Target, a bacterial Rieske (2Fe-2S) protein: MSAEGRRYVVARVHELPPGARKLVTIERREIGVFNVGGEFFALRNRCPHQGASLCAGRLVPVVQSRAPGDHKMGDQTLLQCPWHGWEFDIRDGQSWCDPGRLRVRSYDVEVERGDEVGDSERIVDGLVMGPYRADSYPVAVEDGDVVVRLG

Starting design, a 91-residue minibinder: LTAENLFVSYDPRNNVLALNSPDGQYDYDPEKGTIMDSKNSTDKKPSPELQAFLKEIHARGVKKAKGPEPVPLDLSDAEKEKLVELLKKLQ

Computed backbone of the complex, before any changes:
């Protein structure tokens, strides 16, 4: 084992354009590899809550609005688990919650709450760290290859 | 790792029993009879008691699965406490 972990080429860069994702199996783990705005990230395809296929979930870009003059306001992209809607930062797998937002999944009210399932950016007043962290892995571009490291 | 935080699911696509918690995830491989720490890819051999328990739980997962999607498995509080106790001995 190298000190940098075990190296796996999962795609050529051109095969994974911005907005694309690819599910790969490495060392008996399903790992989703995502190109988000030209940056690459990798999360395990398993929600730490109850084991759903996390990487089948929707990506939700989030912009915080609390510091309108601060050009260094962090943007996040959250991956929404398809079972219970837990959301995980694509970079490190940490779950985050929007305390000012309710998710209502009921046959009777789903249309009136249509703001929570789109691909559009979500503007929030702040996020609170959640209790779960999905497994994440380092990803780098090396000589035109997208490389995931395990270990 | 506590019984309250432990959730078990079966992943039929990879034929693994997934042990999920906020503190970490483990995969039981029924073919090898080993448990792998999700972050370190380190296989460990469970005790005979843990092995028997995991095999029974895996069988429940196989019967419940209806395709490639993972399925949650319902374990009693006592079963979760037993599993946590046995997993803590896995060094």
């Amino acid at each position: 084992m190298s000190a940098e972990g075990r190296r796996y080429v999962v795609a050529r860069v051109h095969e994974l354009p911005p907005g694309a994702r690819k599910l790969v199996t490495i060392e008996r783990r399903e790992i989703g590899v995502f190109n988000v705005g030209g940056e690459f990230f990798a999360l395990r395809n398993r929600c730490p809550h109850q084991g759903a296929s996390l990487c089948a979930g929707r990506l939700v870009p989030v912009v915080q609005s609390r510091a309108p003059g601060d050009h260094k306001m962090g943007d996040q992209t959250l991956l929404q688990c398809p079972w219970h809607g837990w959301e995980f930062d694509i970079r490190d797998g940490q779950s985050w919650c929007d305390p000012g937002r309710l998710r209502v999944r009921s046959y009777d009210v789903e249309v009136e709450r249509g703001d929570e399932v789109g691909d559009s950016e979500r503007i929030v007043d702040g996020l609170v760290m959640g209790p779960y962290r999905a497994d994440s892995y380092p990803v780098a571009v090396e000589d035109g290859d997208v490389v995931v490291r395990l270990g | 790792l506590t019984a309250e935080n432990l959730f078990v699911s079966y992943d039929p696509r990879n034929n693994v029993l997934a042990l999920n918690s906020p503190d970490g995830q483990y995969d039981y491989d029924p073919e090898k009879g080993t448990i792998m720490d999700s972050k370190n890819s380190t296989d460990k051999k469970p005790s005979p008691e843990l092995q028997a328990f995991l095999k029974e739980i895996h069988a429940r997962g196989v019967k419940k699965a209806k395709g490639p999607e993972p399925v949650p498995l319902d374990l009693s509080d006592a079963e979760k406490e037993k599993l946590v106790e046995l997993l803590k001995k896995l060094q």

The site combined target strand residues, including Arg29, Glu30 and Arg44, with loops bearing Arg28, the stretch from Asn45 to Ser53, Trp83 and Tyr132. It offered several positive charges alongside polar and ring-shaped side chains. All structures and binding outcomes here were computed, not measured. Each variant was built on, and compared with, the best design up to that point, called the parent sequence.

## Variant 1: D27E

The D27E variant looked like a worse binder than the parent sequence in the prediction. Asp27, in the binder's third strand, had formed salt bridges with target Arg44 and Arg46. Glutamate kept the charge but added a methylene, and the complex could no longer be modelled reliably. The arginines may have required a carboxylate held at the shorter reach of aspartate.

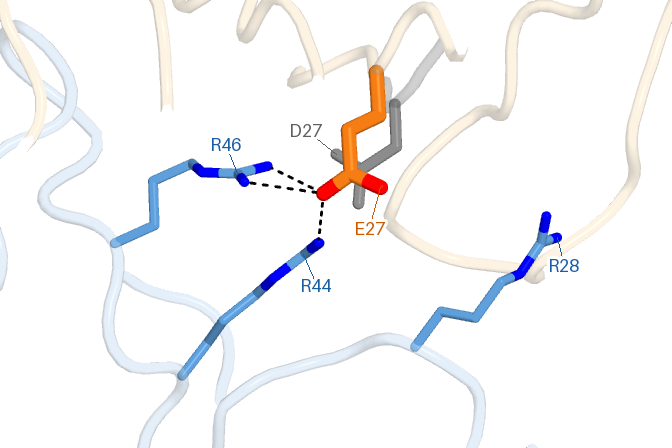
D27E near target Arg28, Arg44 and Arg46, with the old side chain gray, the new one orange and target residues blue. The close-ups each come from a single predicted structure, whose polar contacts are dashed; only those that persist from model to model count as bonds in the text.

## Variant 2: D27E and M36V

With D27E and M36V on the binder, predicted affinity decreased sharply. Met36, in the fourth strand, had only grazed target Glu27 and Arg29. No dependable pose emerged to show where the new side chains sat. Since the loss exceeded that of D27E alone, the short, branched valine probably carried its own cost in this background.

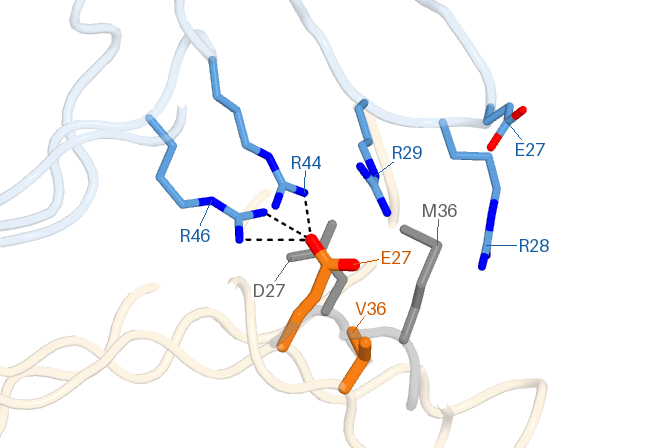
D27E and M36V with target Glu27, Arg28, Arg29, Arg44 and Arg46.

## Variant 3: R13N and D29Q

For R13N with D29Q, modelled binding deteriorated. Binder Arg13 had reached from a loop to form a salt bridge with target Glu30, whereas Asp29, in the third strand, had no stable partner. The variant's placement was uncertain. A short, neutral asparagine could not replace that ion pair, which was a plausible explanation, though D29Q may have contributed.

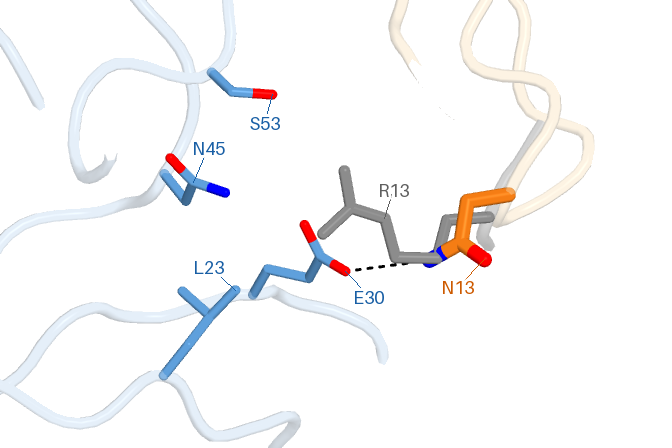
R13N with target Leu23, Glu30, Asn45 and Ser53.

## Variant 4: P22A and Q25P

The binder with P22A and Q25P was a weaker predicted hit than the parent sequence. Its loop residue Pro22 had rested against target Tyr132, and Gln25, in the third strand, against target Arg46. The new complex had no trustworthy geometry. Alanine offered less surface to the tyrosine, and proline, lacking a backbone NH, may have disturbed the strand.

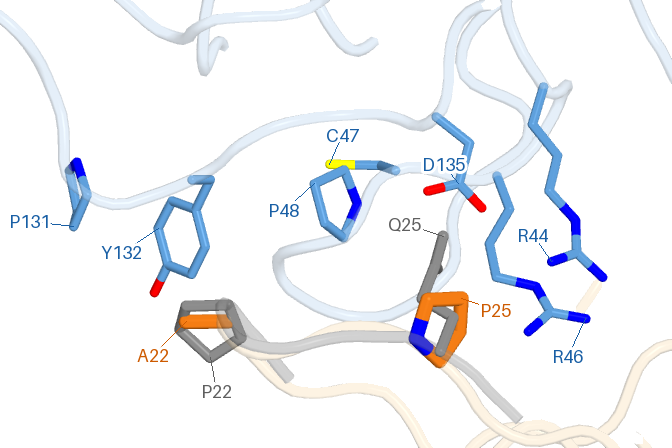
Q25P and P22A with target Arg44, Arg46, Pro48 and Tyr132 among the residues drawn.

## Variant 5: F7G and M36F

Following F7G and M36F, the binder was expected to bind much more tightly. Phe7, in the first strand, had packed against target Gln50, while glycine only brushed His49 and Gln50. At position 36, phenylalanine replaced methionine's marginal contacts with packing against target Arg28, whose flat guanidinium and aliphatic stem can both suit an aromatic ring.

Elsewhere, binder Ser9 gained a hydrogen bond to the backbone of target Gln50 and contact with Trp83, and binder Asn20 hydrogen-bonded to target Arg46. Binder Asp11 also lost its unfavorable proximity to target Glu30. Removing the bulk at position 7 may have let the strand settle closer, but the substitutions' contributions could not be separated. Both were carried forward.

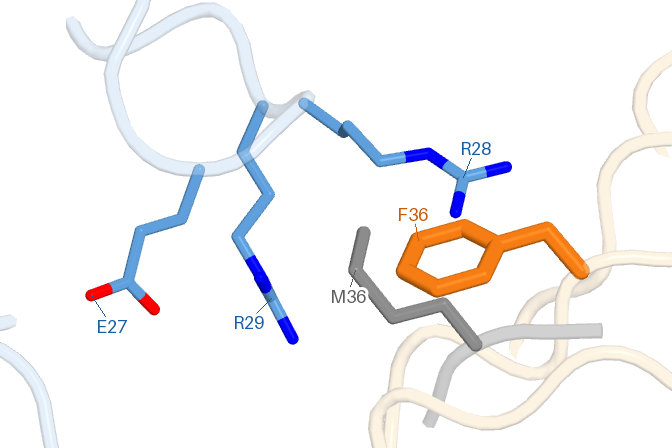
M36F with target Glu27, Arg28 and Arg29.

## Variant 6: T34V

Per the model, T34V probably left recognition of the target intact. Neither threonine nor the similarly shaped valine made a lasting target contact from this fourth-strand position. Binder Ser9 lost its packing against target Trp83 at no evident cost. The parent sequence was retained.

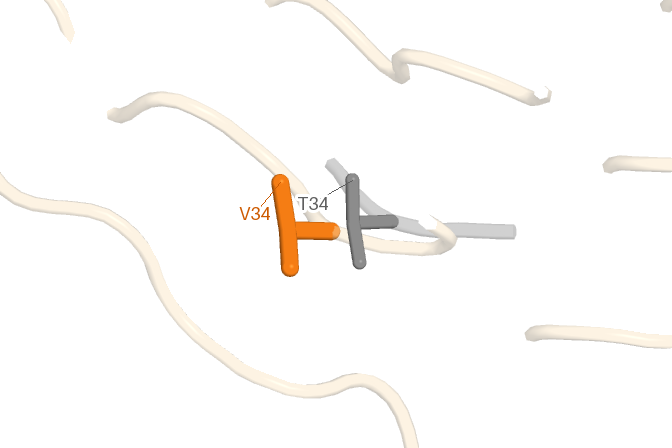
T34V, with no target residue close enough to be drawn.

## Variant 7: N20M and F36V

The N20M and F36V variant was modelled as a worse binder than the parent sequence. In the second strand, Met20 traded asparagine's hydrogen bond to target Arg46 for packing along Arg46, Pro48, Gln50 and Gly51. Val36 lost the contact that phenylalanine had made with target Arg28.

Binder Ser9 lost its hold on target Gln50 and Trp83, binder Gln25 switched its hydrogen bond from target Arg44 to Arg46, and binder Asp29 gained a salt bridge with target Arg28. The new contacts apparently did not make up for those given up.

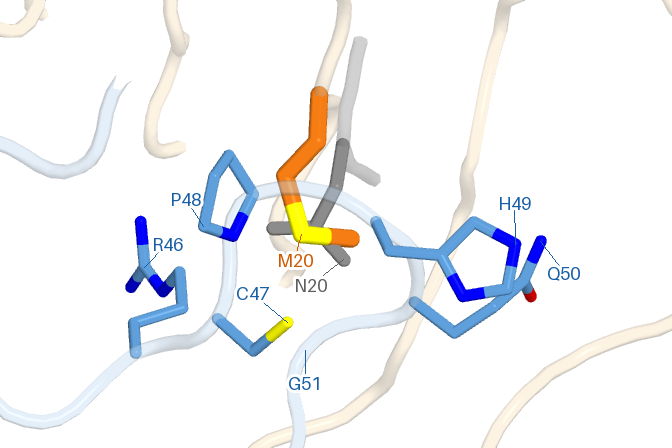
N20M with target residues Arg46 through Gly51.

## Variant 8: F36K and E69Q

With F36K and E69Q, computed affinity fell far below that of the parent sequence, and no reliable pose was found. Lysine put a positive charge where the binder's ring had lain against target Arg28, which suggested repulsion. Binder Glu69 had hydrogen-bonded from a loop to target Ser53, and neutral glutamine may have been a poorer acceptor.

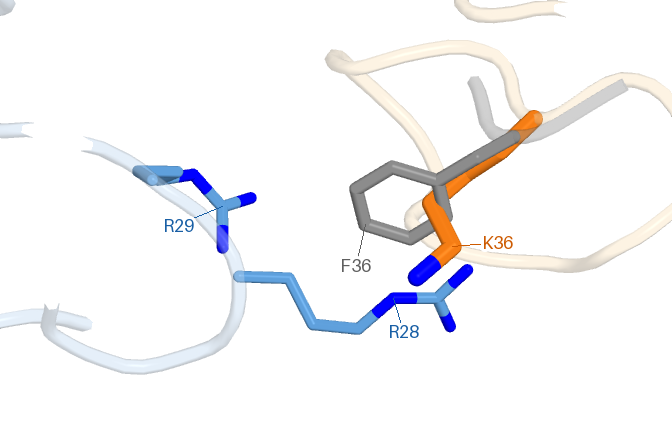
F36K with target Arg28 and Arg29, the variant laid onto the earlier design's pose.

## Variant 9: L6Y

For L6Y, predicted binding deteriorated. The binder's loop residue Leu6 had made only glancing contact with target Gln50, and the larger tyrosine found no consistent partner. So small a change in contacts did not explain the result.

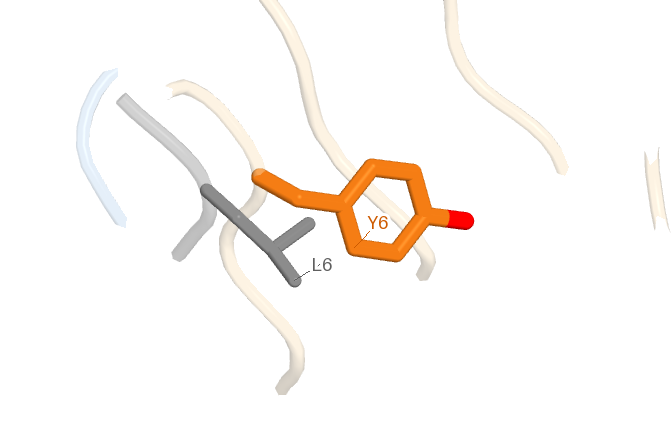
L6Y, with no target residue near enough to be drawn.

## Variant 10: N14L

The binder with N14L was a stronger predicted hit than the parent sequence. Asn14, in the loop beside binder Arg13, had not engaged the target steadily. Leucine lightly touched target Thr25, Arg28 and Arg46, perhaps covering their nonpolar portions. The gain came despite the loss of hydrogen bonds from binder Asn20 to target Arg46 and from binder Gln25 to target Arg44, so these appeared dispensable. N14L joined the parent sequence.

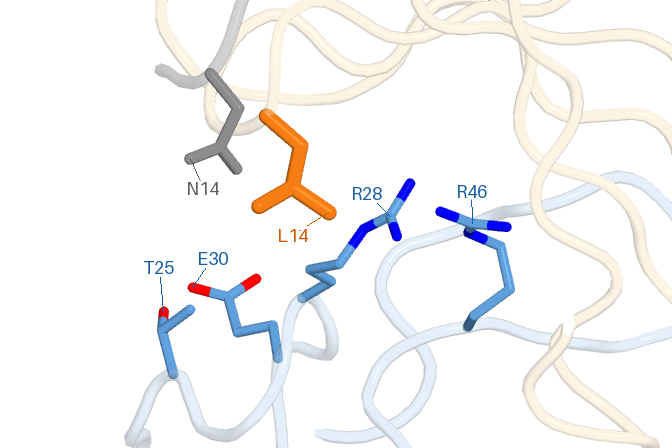
N14L with target Thr25, Arg28, Glu30 and Arg46.

## Variant 11: A18L and S38P

Following A18L and S38P, the binder was expected to bind far less tightly. Ala18, in the second strand, had packed against target Arg46. The loop residue Ser38 had hydrogen-bonded to target Arg44 and, through its backbone, to Arg29. The variant could not be placed with confidence. Leucine may have crowded Arg46, while proline removed a hydroxyl and constrained the backbone. Either could have been responsible.

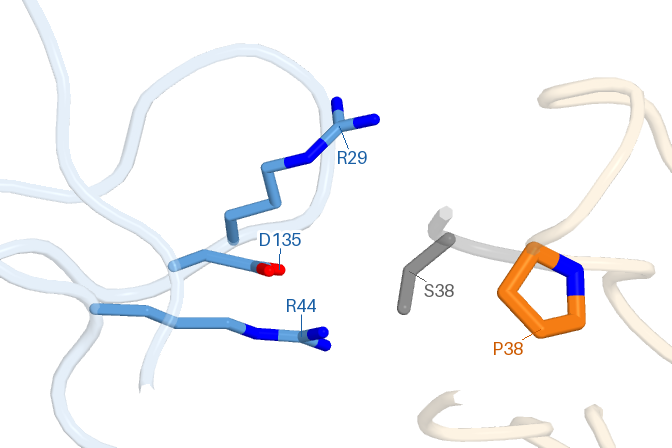
S38P with target Arg29, Arg44 and Asp135, the variant laid onto the earlier design's pose.

## Variant 12: P22I and Q25N

Per the model, P22I with Q25N probably impaired recognition severely. Binder Ile22 kept proline's contact with target Tyr132 and added Pro131. Binder Gln25 had by now been packing against target Pro48, but the shorter asparagine only skimmed Arg44 and Asp135. The lost packing, or a loop no longer stiffened by proline, may have outweighed the added contact.

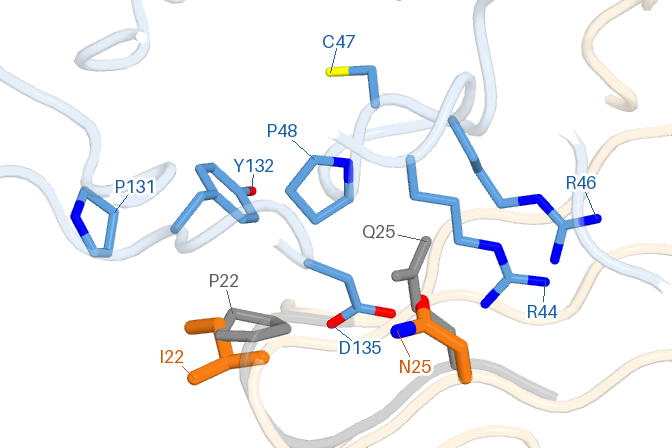
Q25N and P22I with target Arg44, Pro48, Pro131, Tyr132 and Asp135 among the residues drawn.

## Variant 13: E69N and P70W

The E69N and P70W variant looked like a much worse binder in the prediction, and its pose was unresolved. In the parent sequence's loop, Glu69 had hydrogen-bonded to target Ser53, and Pro70 had nestled against target Ala52, Ser53 and Trp83. Asparagine may have been too short for that bond, or tryptophan too large for the space that proline filled.

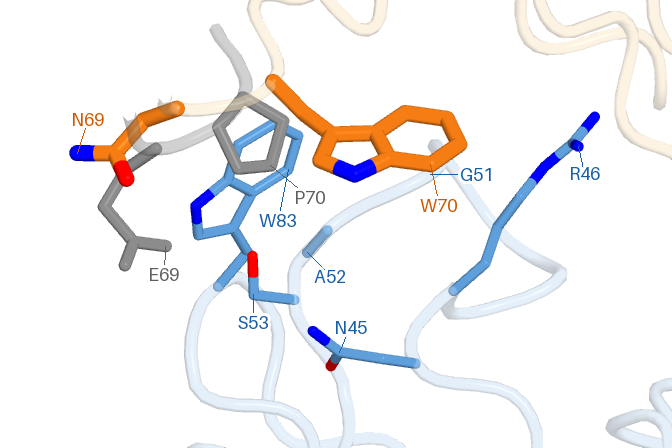
P70W and E69N with target Ala52, Ser53 and Trp83 among the residues drawn.

## Variant 14: K32G

With K32G on the binder, predicted affinity roughly matched that of the parent sequence. The loop residue Lys32 had sat near the like charge of target Arg28, and glycine removed it without making a contact. Either the repulsion was mild or added flexibility offset the relief. The substitution was not kept.

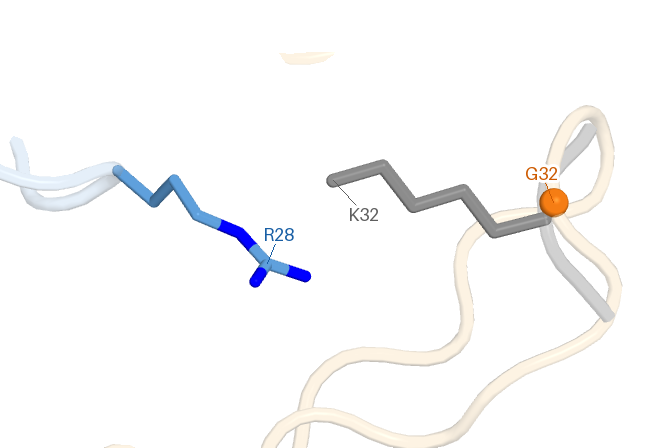
K32G with target Arg28.

## Variant 15: D11N and R13M

For D11N with R13M, modelled binding deteriorated greatly. Binder Asp11, in the first strand, had been forming a salt bridge with target Arg46, while asparagine merely grazed target Glu30. Binder Met13 lost both the packing and the salt bridge that arginine had made with Glu30.

Target Arg46 instead hydrogen-bonded to binder Asn20 and the backbones of binder Leu19 and Tyr26. Binder Ala18, Asn20 and Pro70 lost packing against target Arg46, Pro48 and Ala52, respectively. Neutral hydrogen bonds seemed a poor exchange for the ion pairs and close fit.

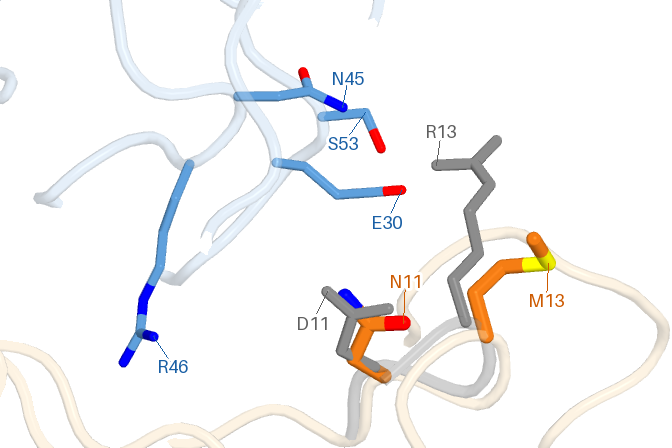
R13M and D11N with target Glu30, Asn45, Arg46 and Ser53.

## Variant 16: K32T and T34V

The binder with K32T and T34V was a stronger predicted hit than the parent sequence. Thr32 removed the positive charge near target Arg28 without making a steady contact, and binder Val34 now lightly touched that arginine. Neither K32G nor, in an earlier background, T34V had helped alone. The benefit may therefore have come from threonine itself or from pairing charge removal with a nonpolar neighbor. Both substitutions were carried forward.

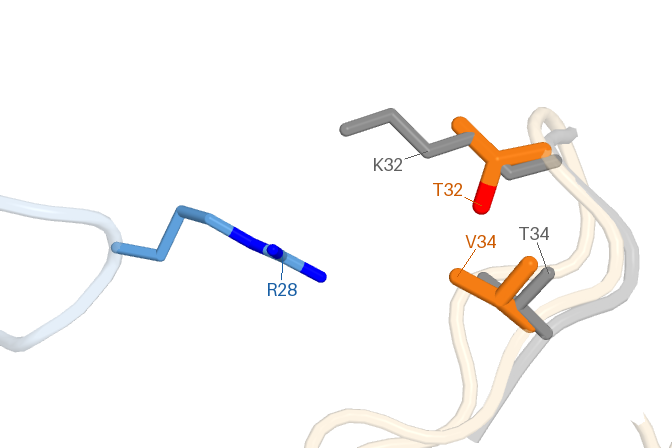
K32T and T34V with target Arg28.

## Variant 17: G7S and V16P

Following G7S and V16P, the binder was expected to bind less tightly. Binder Ser7 packed against target Gln50 where glycine had scarcely reached it, and Pro16, in the second strand, grazed target Arg46 as valine had. However, binder Ser9 lost its hydrogen bond to the target Gln50 backbone, binder Asp11 its salt bridge with target Arg46, and binder Asn20 its packing on target Pro48. A side chain at position 7 may have displaced the first strand, or proline may have distorted the second.

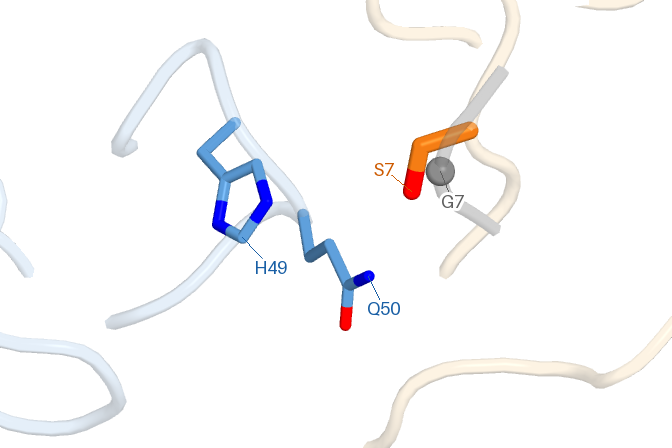
G7S with target His49 and Gln50.

## Variant 18: L14F and P22W

Per the model, L14F with P22W probably impaired recognition to a large degree. Binder Phe14 brushed target Thr25 and Glu30 instead of Thr25, Arg28 and Arg46, while binder Trp22 still packed against target Tyr132. Binder Gln25 regained its hydrogen bond to target Arg44 but left Pro48. The salt bridge from binder Asp11 to target Arg46 disappeared, as did the contact of binder Pro70 with target Ala52. The larger rings may have shifted the binder across the site.

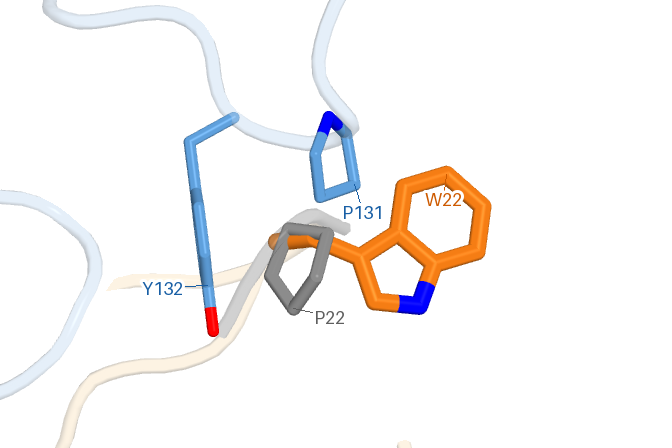
P22W with target Pro131 and Tyr132.

## The resulting design

The best design was variant 16, carrying F7G, N14L, K32T, T34V and M36F. It was predicted to bind far better than the starting design, and its interface was modelled with confidence.

Final sequence: LTAENLGVSYDPRLNVLALNSPDGQYDYDPETGVIFDSKNSTDKKPSPELQAFLKEIHARGVKKAKGPEPVPLDLSDAEKEKLVELLKKLQ

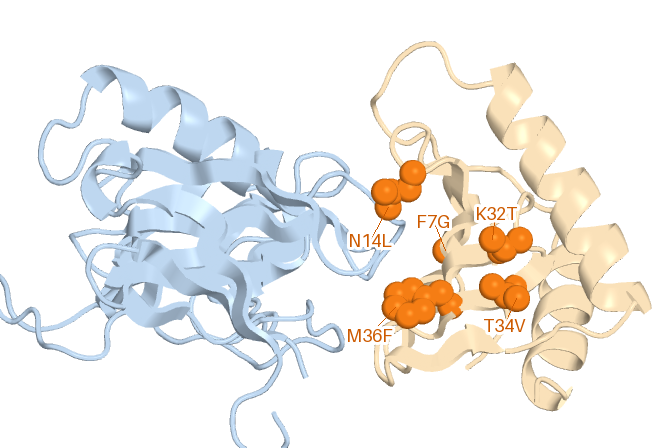
The whole final complex, with the target pale blue, the binder pale orange and side chains that differ from the start as orange spheres.

## What the predictions favored

The predictions favored complementary charges of suitable length: binder Asp27 against target Arg44 and Arg46, Asp11 against Arg46, and Arg13 against Glu30. Around target Arg28, the preferred binder had aromatic Phe36, nonpolar Leu14 and Val34, neutral Thr32 and a salt bridge from Asp43.

Small polar side chains supplied hydrogen bonds, from binder Ser9 to the target Gln50 backbone, Ser38 to Arg29 and Arg44, and Ser41 to Arg29. Binder Glu69 bonded to target Ser53. Packing came from binder Ala18 on target Arg46, Asn20 and Gln25 on Pro48, Pro22 on Tyr132, and Pro70 and Pro72 on Trp83. Glycine at position 7 accompanied the Ser9 bond to the target backbone.

The predictions argued against lengthening binder Asp27 or placing tyrosine at position 6. Evidence from paired substitutions, which was less specific, also disfavored neutralizing Asp11, Arg13 or Glu69, putting valine or lysine at position 36, introducing proline at 16, 25 or 38, enlarging Ala18 or Leu14, and replacing Pro22 or Pro70. Added local contact tended not to pay when the surrounding salt bridges, hydrogen bonds or packing were lost.